Side-chain replacements in a nanobody modelled against a LysR family regulator

The target is a LysR family transcriptional regulator from Burkholderiaceae, possibly a single domain of it.

Target sequence: MPPIDWSHLRYILAVARGGGYAGAGRRLNVDPTVVRRRIRAIESALCFKLFQRALDGRLHPTKACEEVISRAEIVEAQISCLSATVKGLDAQ

Starting nanobody (VHH), numbered sequentially rather than by an antibody scheme: EVQLVESGGGLVQTGDSLRLSCAASGSISDAYSMAWFRQAPGKQRELVARVWRYGGTYYADFAKVRFTISRDTAKQTVYLQMSSLRPEDTAVYYCAVFSPSGDYWGQGTQVTVSS

Computed backbone of the complex, before any changes:
Amino acid sequence: MPPIDWSHLRYILAVARGGGYAGAGRRLNVDPTVVRRRIRAIESALCFKLFQRALDGRLHPTKACEEVISRAEIVEAQISCLSATVKGLDAQ
Amino acid sequence: EVQLVESGGGLVQTGDSLRLSCAASGSISDAYSMAWFRQAPGKQRELVARVWRYGGTYYADFAKVRFTISRDTAKQTVYLQMSSLRPEDTAVYYCAVFSPSGDYWGQGTQVTVSS
């Protein structure tokens, strides 16, 4: 199983926060079909679903995906911290 | 543009309860999720709790028993009820709203729990 990287987590977060592939596409500035293909590839590699249809027709994270999202948000915070640190080093 | 303002923080003692409020300047009825995060000194920001548009909730392990998130869309407000507070809960607590129009974050409210 290939290792999950930050690129994968970015897509997962975008879908969760955008309520579907179209919303994620706007957030990431990519075509919704690219988003869907990337999510489907991640689900295949993980052997479980990340998203399911809610009653309002929008995509909703599965219980397993909620754990992934929680961890992904920690990674996101670390990436932001690293970017700030790098900018500080360049100014030295 | 939606602005979020947290309130209800303060200095309390171990075992006390606090209720945090997050008031929105605009409608949050179309938000897909709303959440509380916290950041303690020297630590990274971490999720505390989330409520989804359809009503489901998610809690970090440290919050599952002691904290409750809720929303009141008529009042454009998100709440975090905190009970049995511990010194480890000392942090700045941030409200966040994730919606079709964008991500919105509050300025944070300080919670300090003394032993």

All structures and effects below come from comparing computed models, not from measurement.

1. The model says that binder replacements W52Q, Y54Q and F98E greatly weaken the interface. In the starting design, CDR2 residue W52 lies against target A16, P61 and I69, Y54 against target H60, and CDR3 residue F98 against target R17. The mutant cannot be placed reliably. Exchanging these rings for polar groups plausibly removes needed packing surface, although their separate effects are unresolved. The starting design remains the incumbent.

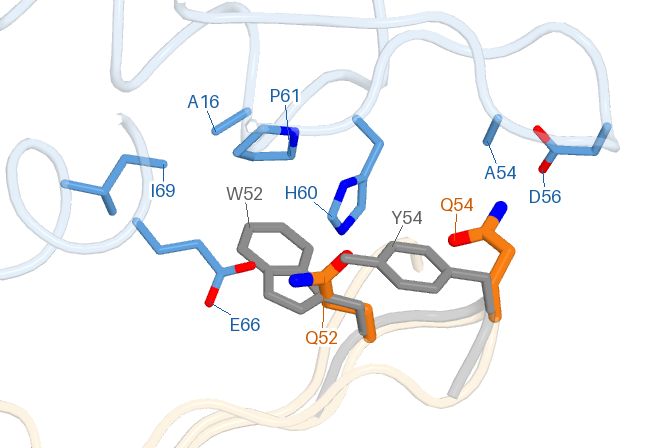
W52Q and Y54Q laid onto the earlier pose near target A16, H60, P61 and I69, with old side chains gray, new ones orange and target residues blue. Here and below, any dashes link polar atoms that lie close in one sampled model; only those that persist from model to model count as bonds in the text.

2. With S99P and G102L in CDR3, affinity probably rises above the incumbent's. P99 retains the backbone hydrogen bond that S99 makes to target R27. L102 forms one where glycine only grazes that arginine, and binder P100 does likewise. Because these bonds use the main chain, the gain may reflect loop shape more than side-chain packing. Both replacements are carried forward.

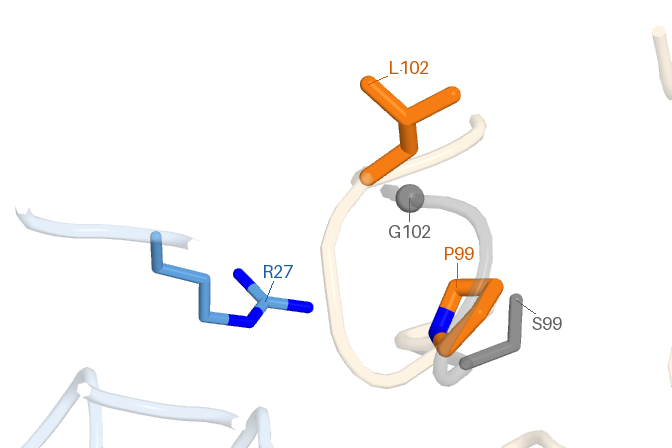
S99P and G102L beside target R27.

3. The next mutant carries Y32W in CDR1 and Y54W in CDR2; predicted affinity decreases relative to the incumbent. W32 keeps tyrosine's contact with target G18 and G19, adds R58 and hydrogen-bonds to the G18 backbone. W54 extends from target H60 to P61 but gives up tyrosine's hydrogen bond to E66. Binder L102 also loses its bond to target R27. These mixed changes do not clearly explain the decline, and the pair is set aside.

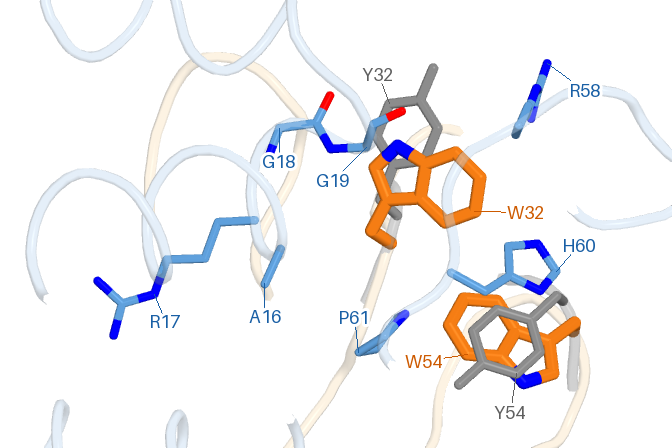
Y32W and Y54W with target G18, G19, R58, H60 and P61.

4. Modelled binding deteriorates sharply after P100S and L102E in CDR3. S100 keeps the backbone bond to target R27 and adds a main-chain bond with R17, whereas E102 loses leucine's bond to R27 and forms no salt bridge in return. The pose shifts, bringing binder D30 near the similarly charged target D56 and separating binder W52 from target A16. That rearrangement may outweigh the new bond. The incumbent stands.

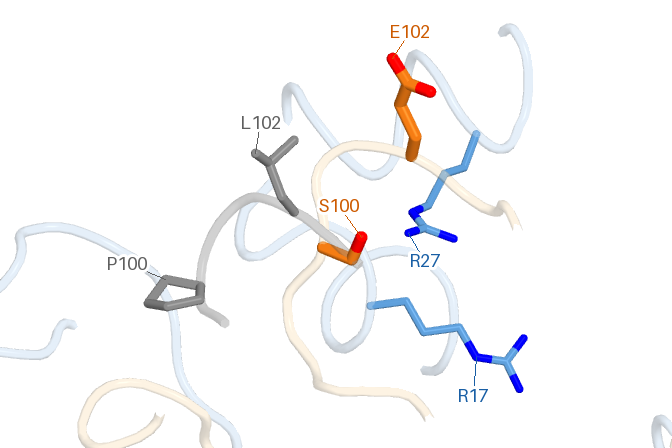
P100S and L102E near target R17 and R27, with the old binder laid onto the new pose.

5. The Y58D, P99V mutant, built from the incumbent, is predicted to be much the weaker binder. Binder Y58 in CDR2 rests on target helix residues E66, E67 and S70, while P99 bonds to R27 through its backbone. No dependable pose emerges for the mutant. Aspartate would put negative charge beside the glutamates, a plausible liability, though valine may also disturb CDR3. Neither is kept.

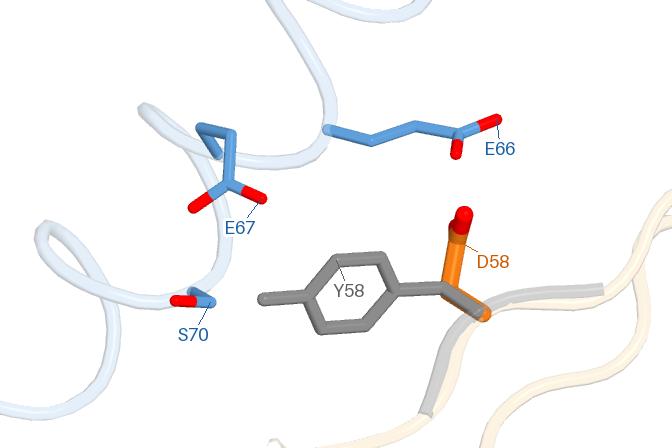
Y58D laid onto the earlier pose beside target E66, E67 and S70.

6. Versus the incumbent, the Y54F, L102W mutant is probably a far weaker binder. Y54 contacts target H60 and hydrogen-bonds to E66, and the L102 backbone bonds to target R27. Phenylalanine lacks the hydroxyl, and tryptophan adds considerable bulk to CDR3, but the mutant's placement is too uncertain to show which matters. Both are discarded.

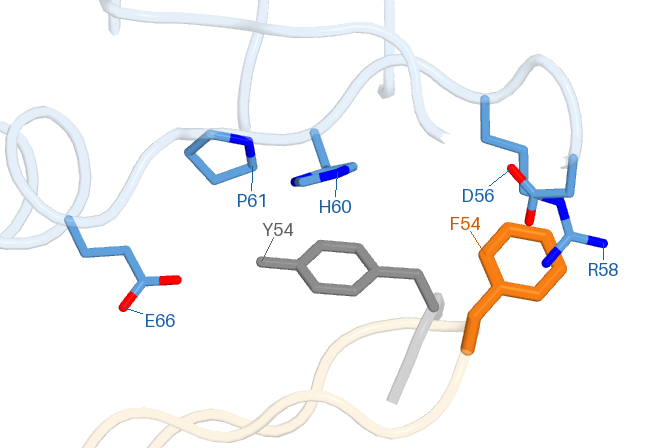
Y54F laid onto the earlier pose near target H60, P61 and E66.

7. According to the model, Y54W with P99S greatly strengthens the interface. W54 again trades the bond to target E66 for contact across H60 and P61, and the restored S99 keeps the backbone bond to R27. Binder Y32 gains a hydrogen bond to target R58 and binder D103 gains contact with target R17, although P100 loses its bond to R27. The broad indole may suit this strand surface, but the contrast with mutant 3 suggests dependence on other binder positions. This mutant becomes the incumbent.

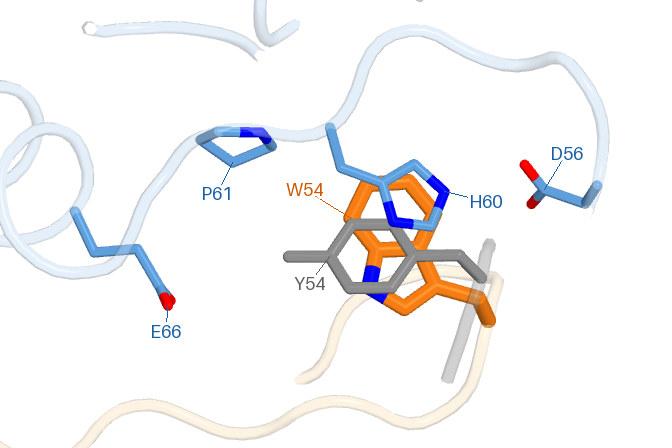
Y54W with target D56, H60, P61 and E66.

8. The affinity of the I28T, Y32W, L102G mutant probably exceeds the incumbent's. Residue 28 in CDR1 has no persistent target contact in either form, and residue 102 only brushes R27. W32 lies against target R17, G19 and R58, replacing tyrosine's contact with G18 and G19 and its hydrogen bond to R58. Binder P100 now covers G18. An indole can pack well against arginines, but its contribution is not isolated. All three replacements are retained, returning CDR3 to its starting sequence.

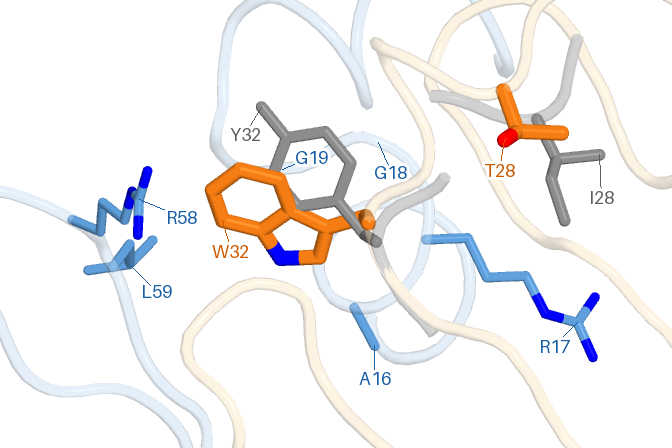
Y32W and I28T with target R17, G18, G19 and R58.

9. This mutant combines W54F, T57I and Y58L in CDR2; computed affinity falls far below the incumbent's. In the incumbent, W54 covers target H60 and P61, T57 skims E66, and Y58 rests on E66 while hydrogen-bonding to E67. The model finds no reliable arrangement for the mutant. A smaller ring and the loss of polar groups facing an acidic helix could both contribute. The incumbent is unchanged.

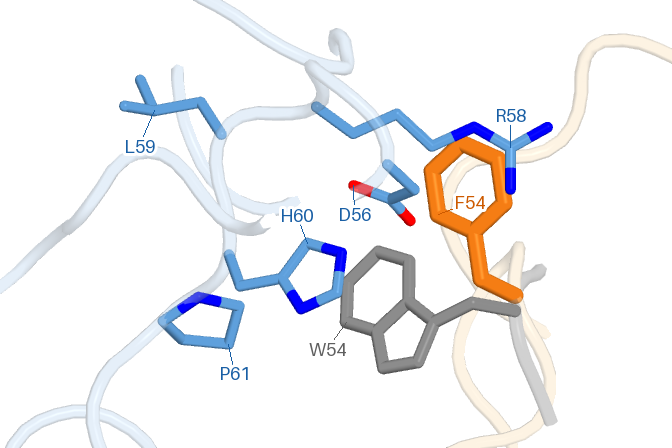
W54F laid onto the earlier pose near target R58, H60 and P61.

10. Predicted binding is much poorer after Y58H and F98Q. H58 still touches target E66 but lacks tyrosine's hydrogen bond to E67. Q98 stays against target R17, without a ring to lay along the arginine. Either loss could matter, and new contacts from binder W32 to target G18 and from P100 to target G23 evidently do not compensate. Neither replacement is adopted.

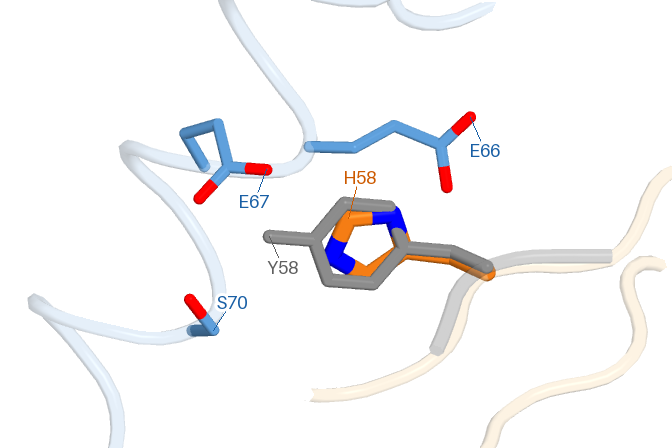
Y58H beside target E66, E67 and S70.

11. Derived from the incumbent, the Y58Q, G102F, D103Q mutant is expected to bind far more weakly. Q58 hydrogen-bonds to the backbone of target E66 instead of to E67, and F102 finds no stable partner. D103 in CDR3 forms salt bridges with target R17 and R27 despite lying near the acidic E76; neutral Q103 instead contacts E76 and bonds to S80. Binder S99 also releases R27. Losing this hold on the arginines plausibly costs more than relieving repulsion gains. The mutant is dropped.

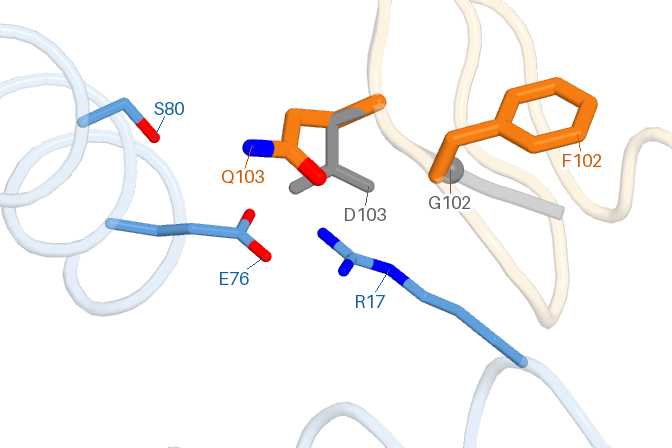
D103Q and G102F with target R17, E76 and S80, the old binder laid onto the new pose.

12. Against the incumbent, the Y58F, F98Y mutant is probably a much weaker binder. F58 spreads over target E66, E67 and S70 but cannot hydrogen-bond to E67. Y98 contacts target R17 as phenylalanine does, yet binder D103 loses its salt bridge to that arginine and P100 leaves target G18. Removing one hydroxyl and adding another thus appears to disturb neighbouring contacts as well. The incumbent is retained.

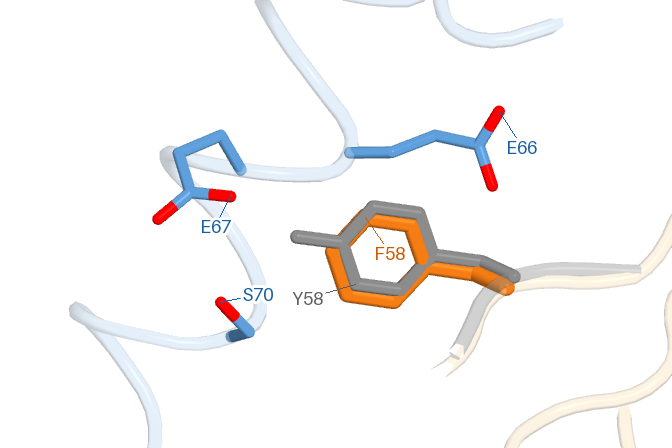
Y58F beside target E66, E67 and S70.

13. The model indicates that F98H and G102E substantially weaken the interface. H98 remains against target R17. E102 bonds to R27 through its backbone, where glycine hardly reaches, but again forms no salt bridge. Binder P100 exchanges contact with target G18 for a backbone bond to R27. The contacts do not readily explain so large a drop, though histidine's smaller, more polar ring may pack less well. Neither is carried forward.

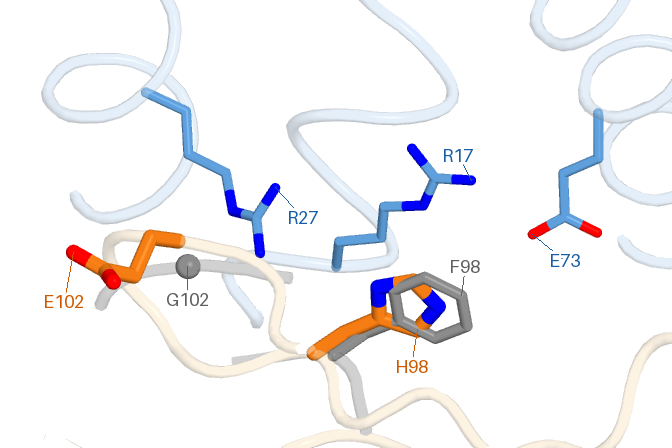
F98H and G102E with target R17, R27 and E73.

14. With F98Y, S99R and D103E, affinity probably sinks well below the incumbent's. Y98 preserves contact with target R17, and R99 preserves the backbone bond to R27. E103 keeps aspartate's charge but only grazes these arginines, losing the salt bridges, and binder W52 loses a hydrogen bond to target E66. Side-chain length may therefore matter at 103, although the accompanying replacements could also displace it. The incumbent stands.

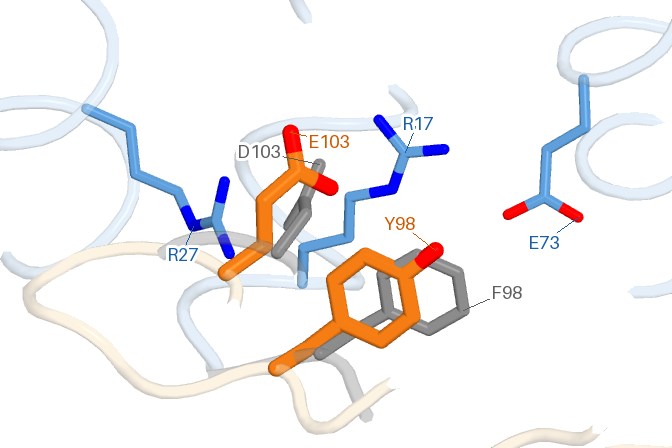
D103E and F98Y with target R17, R27 and E73.

15. The next mutant bears R53T in CDR2 and P100Y in CDR3; predicted affinity is greatly reduced. T53 removes the like-charge approach of binder R53 to target R58 but makes no lasting contact. Y100 spans target R17, G18, G19 and R58, where proline touches only G18. The pose shifts, with binder W32 losing G19 and R58 and framework F37 losing target E73. The new tyrosine may compete with W32 for the same surface. Both replacements are rejected.

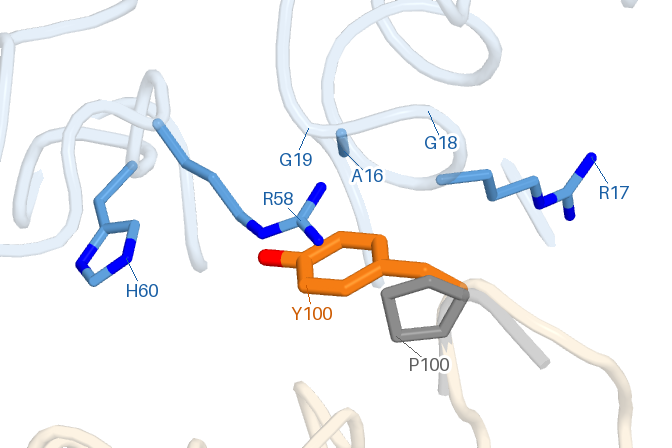
P100Y with target R17, G18, G19 and R58, the old binder laid onto the new pose.

16. Computed binding worsens markedly after Y58A and S99D. A58 scarcely reaches target E66 and cannot replace tyrosine's bond to E67, and binder W52 also loses its bond to E66. D99 keeps serine's backbone bond to target R27 without gaining a salt bridge. A loosened hold on the acidic helix is a plausible cause, though the added charge may contribute. The incumbent is kept.

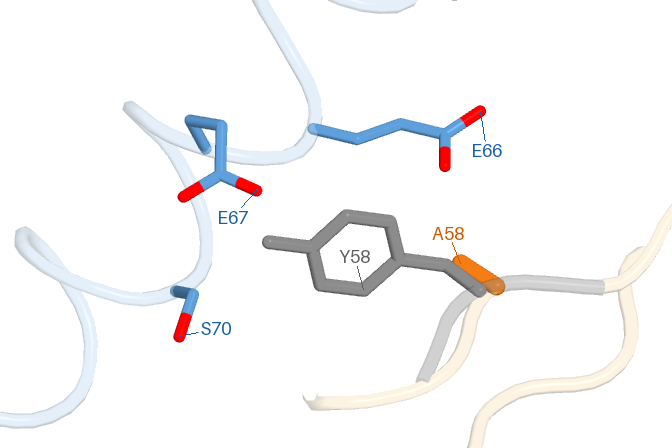
Y58A beside target E66, E67 and S70.

17. The W32I, R53E, Y58S mutant, made from the incumbent, is predicted to be neither clearly stronger nor weaker. I32 contacts target R17, G18 and G19 but no longer R58, with which E53 now forms a salt bridge in place of repulsion. S58 hydrogen-bonds to target E66 rather than E67, while binder W52 loses its bond to E66. The charge reversal may offset the smaller side chains, but no mutant tests it alone. The incumbent remains.

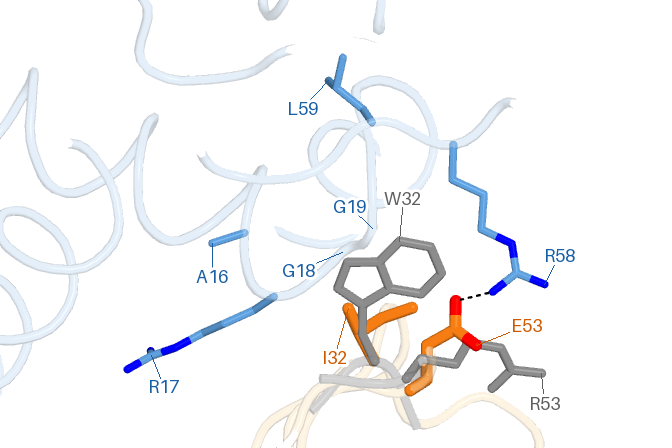
W32I and R53E with target R17, G18, G19 and R58.

The best design overall is mutant 8, which differs from the start by I28T, Y32W and Y54W. It has a confidently modelled interface and is predicted to bind far better than the starting nanobody.

Its sequence: EVQLVESGGGLVQTGDSLRLSCAASGSTSDAWSMAWFRQAPGKQRELVARVWRWGGTYYADFAKVRFTISRDTAKQTVYLQMSSLRPEDTAVYYCAVFSPSGDYWGQGTQVTVSS

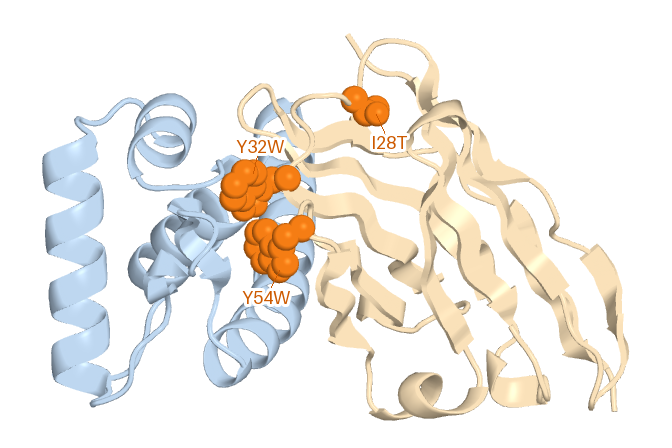
The final complex, with the target pale blue, the binder pale orange and side chains that differ from the start as orange spheres.

For this target, the predictions favor broad aromatic side chains supported by well-placed charges. Binder W32 lies against target R17, G19 and R58, W52 against A16, P61 and I69, and W54 across H60 and P61. The tryptophans at 32 and 54 depend on context, since they fare poorly in the mutant carrying P99 and L102. On the target's acidic helix, binder R50 pairs with E73, framework F37 rests against that residue, and Y58 contacts E66 and bonds to E67. Every mutant altering Y58 fares much worse except the one with serine, which also bonds to a glutamate side chain and comes with W32I and R53E.

In CDR3, the predictions favor F98 against target R17, a serine backbone at 99 facing R27, a compact P100, glycine at 102 in the final context, and aspartate at 103 bridging both arginines. Extra backbone bonds to R27 do not reliably help. An acidic residue at 53, opposite target R58, remains an unconfirmed option. The changes to avoid, with the caveat that each was tested alongside others, are polar replacements of F98, glutamine or phenylalanine at 54, an acid at 58, aromatic bulk at 100 or 102, glutamate at 102, and neutralizing or lengthening D103.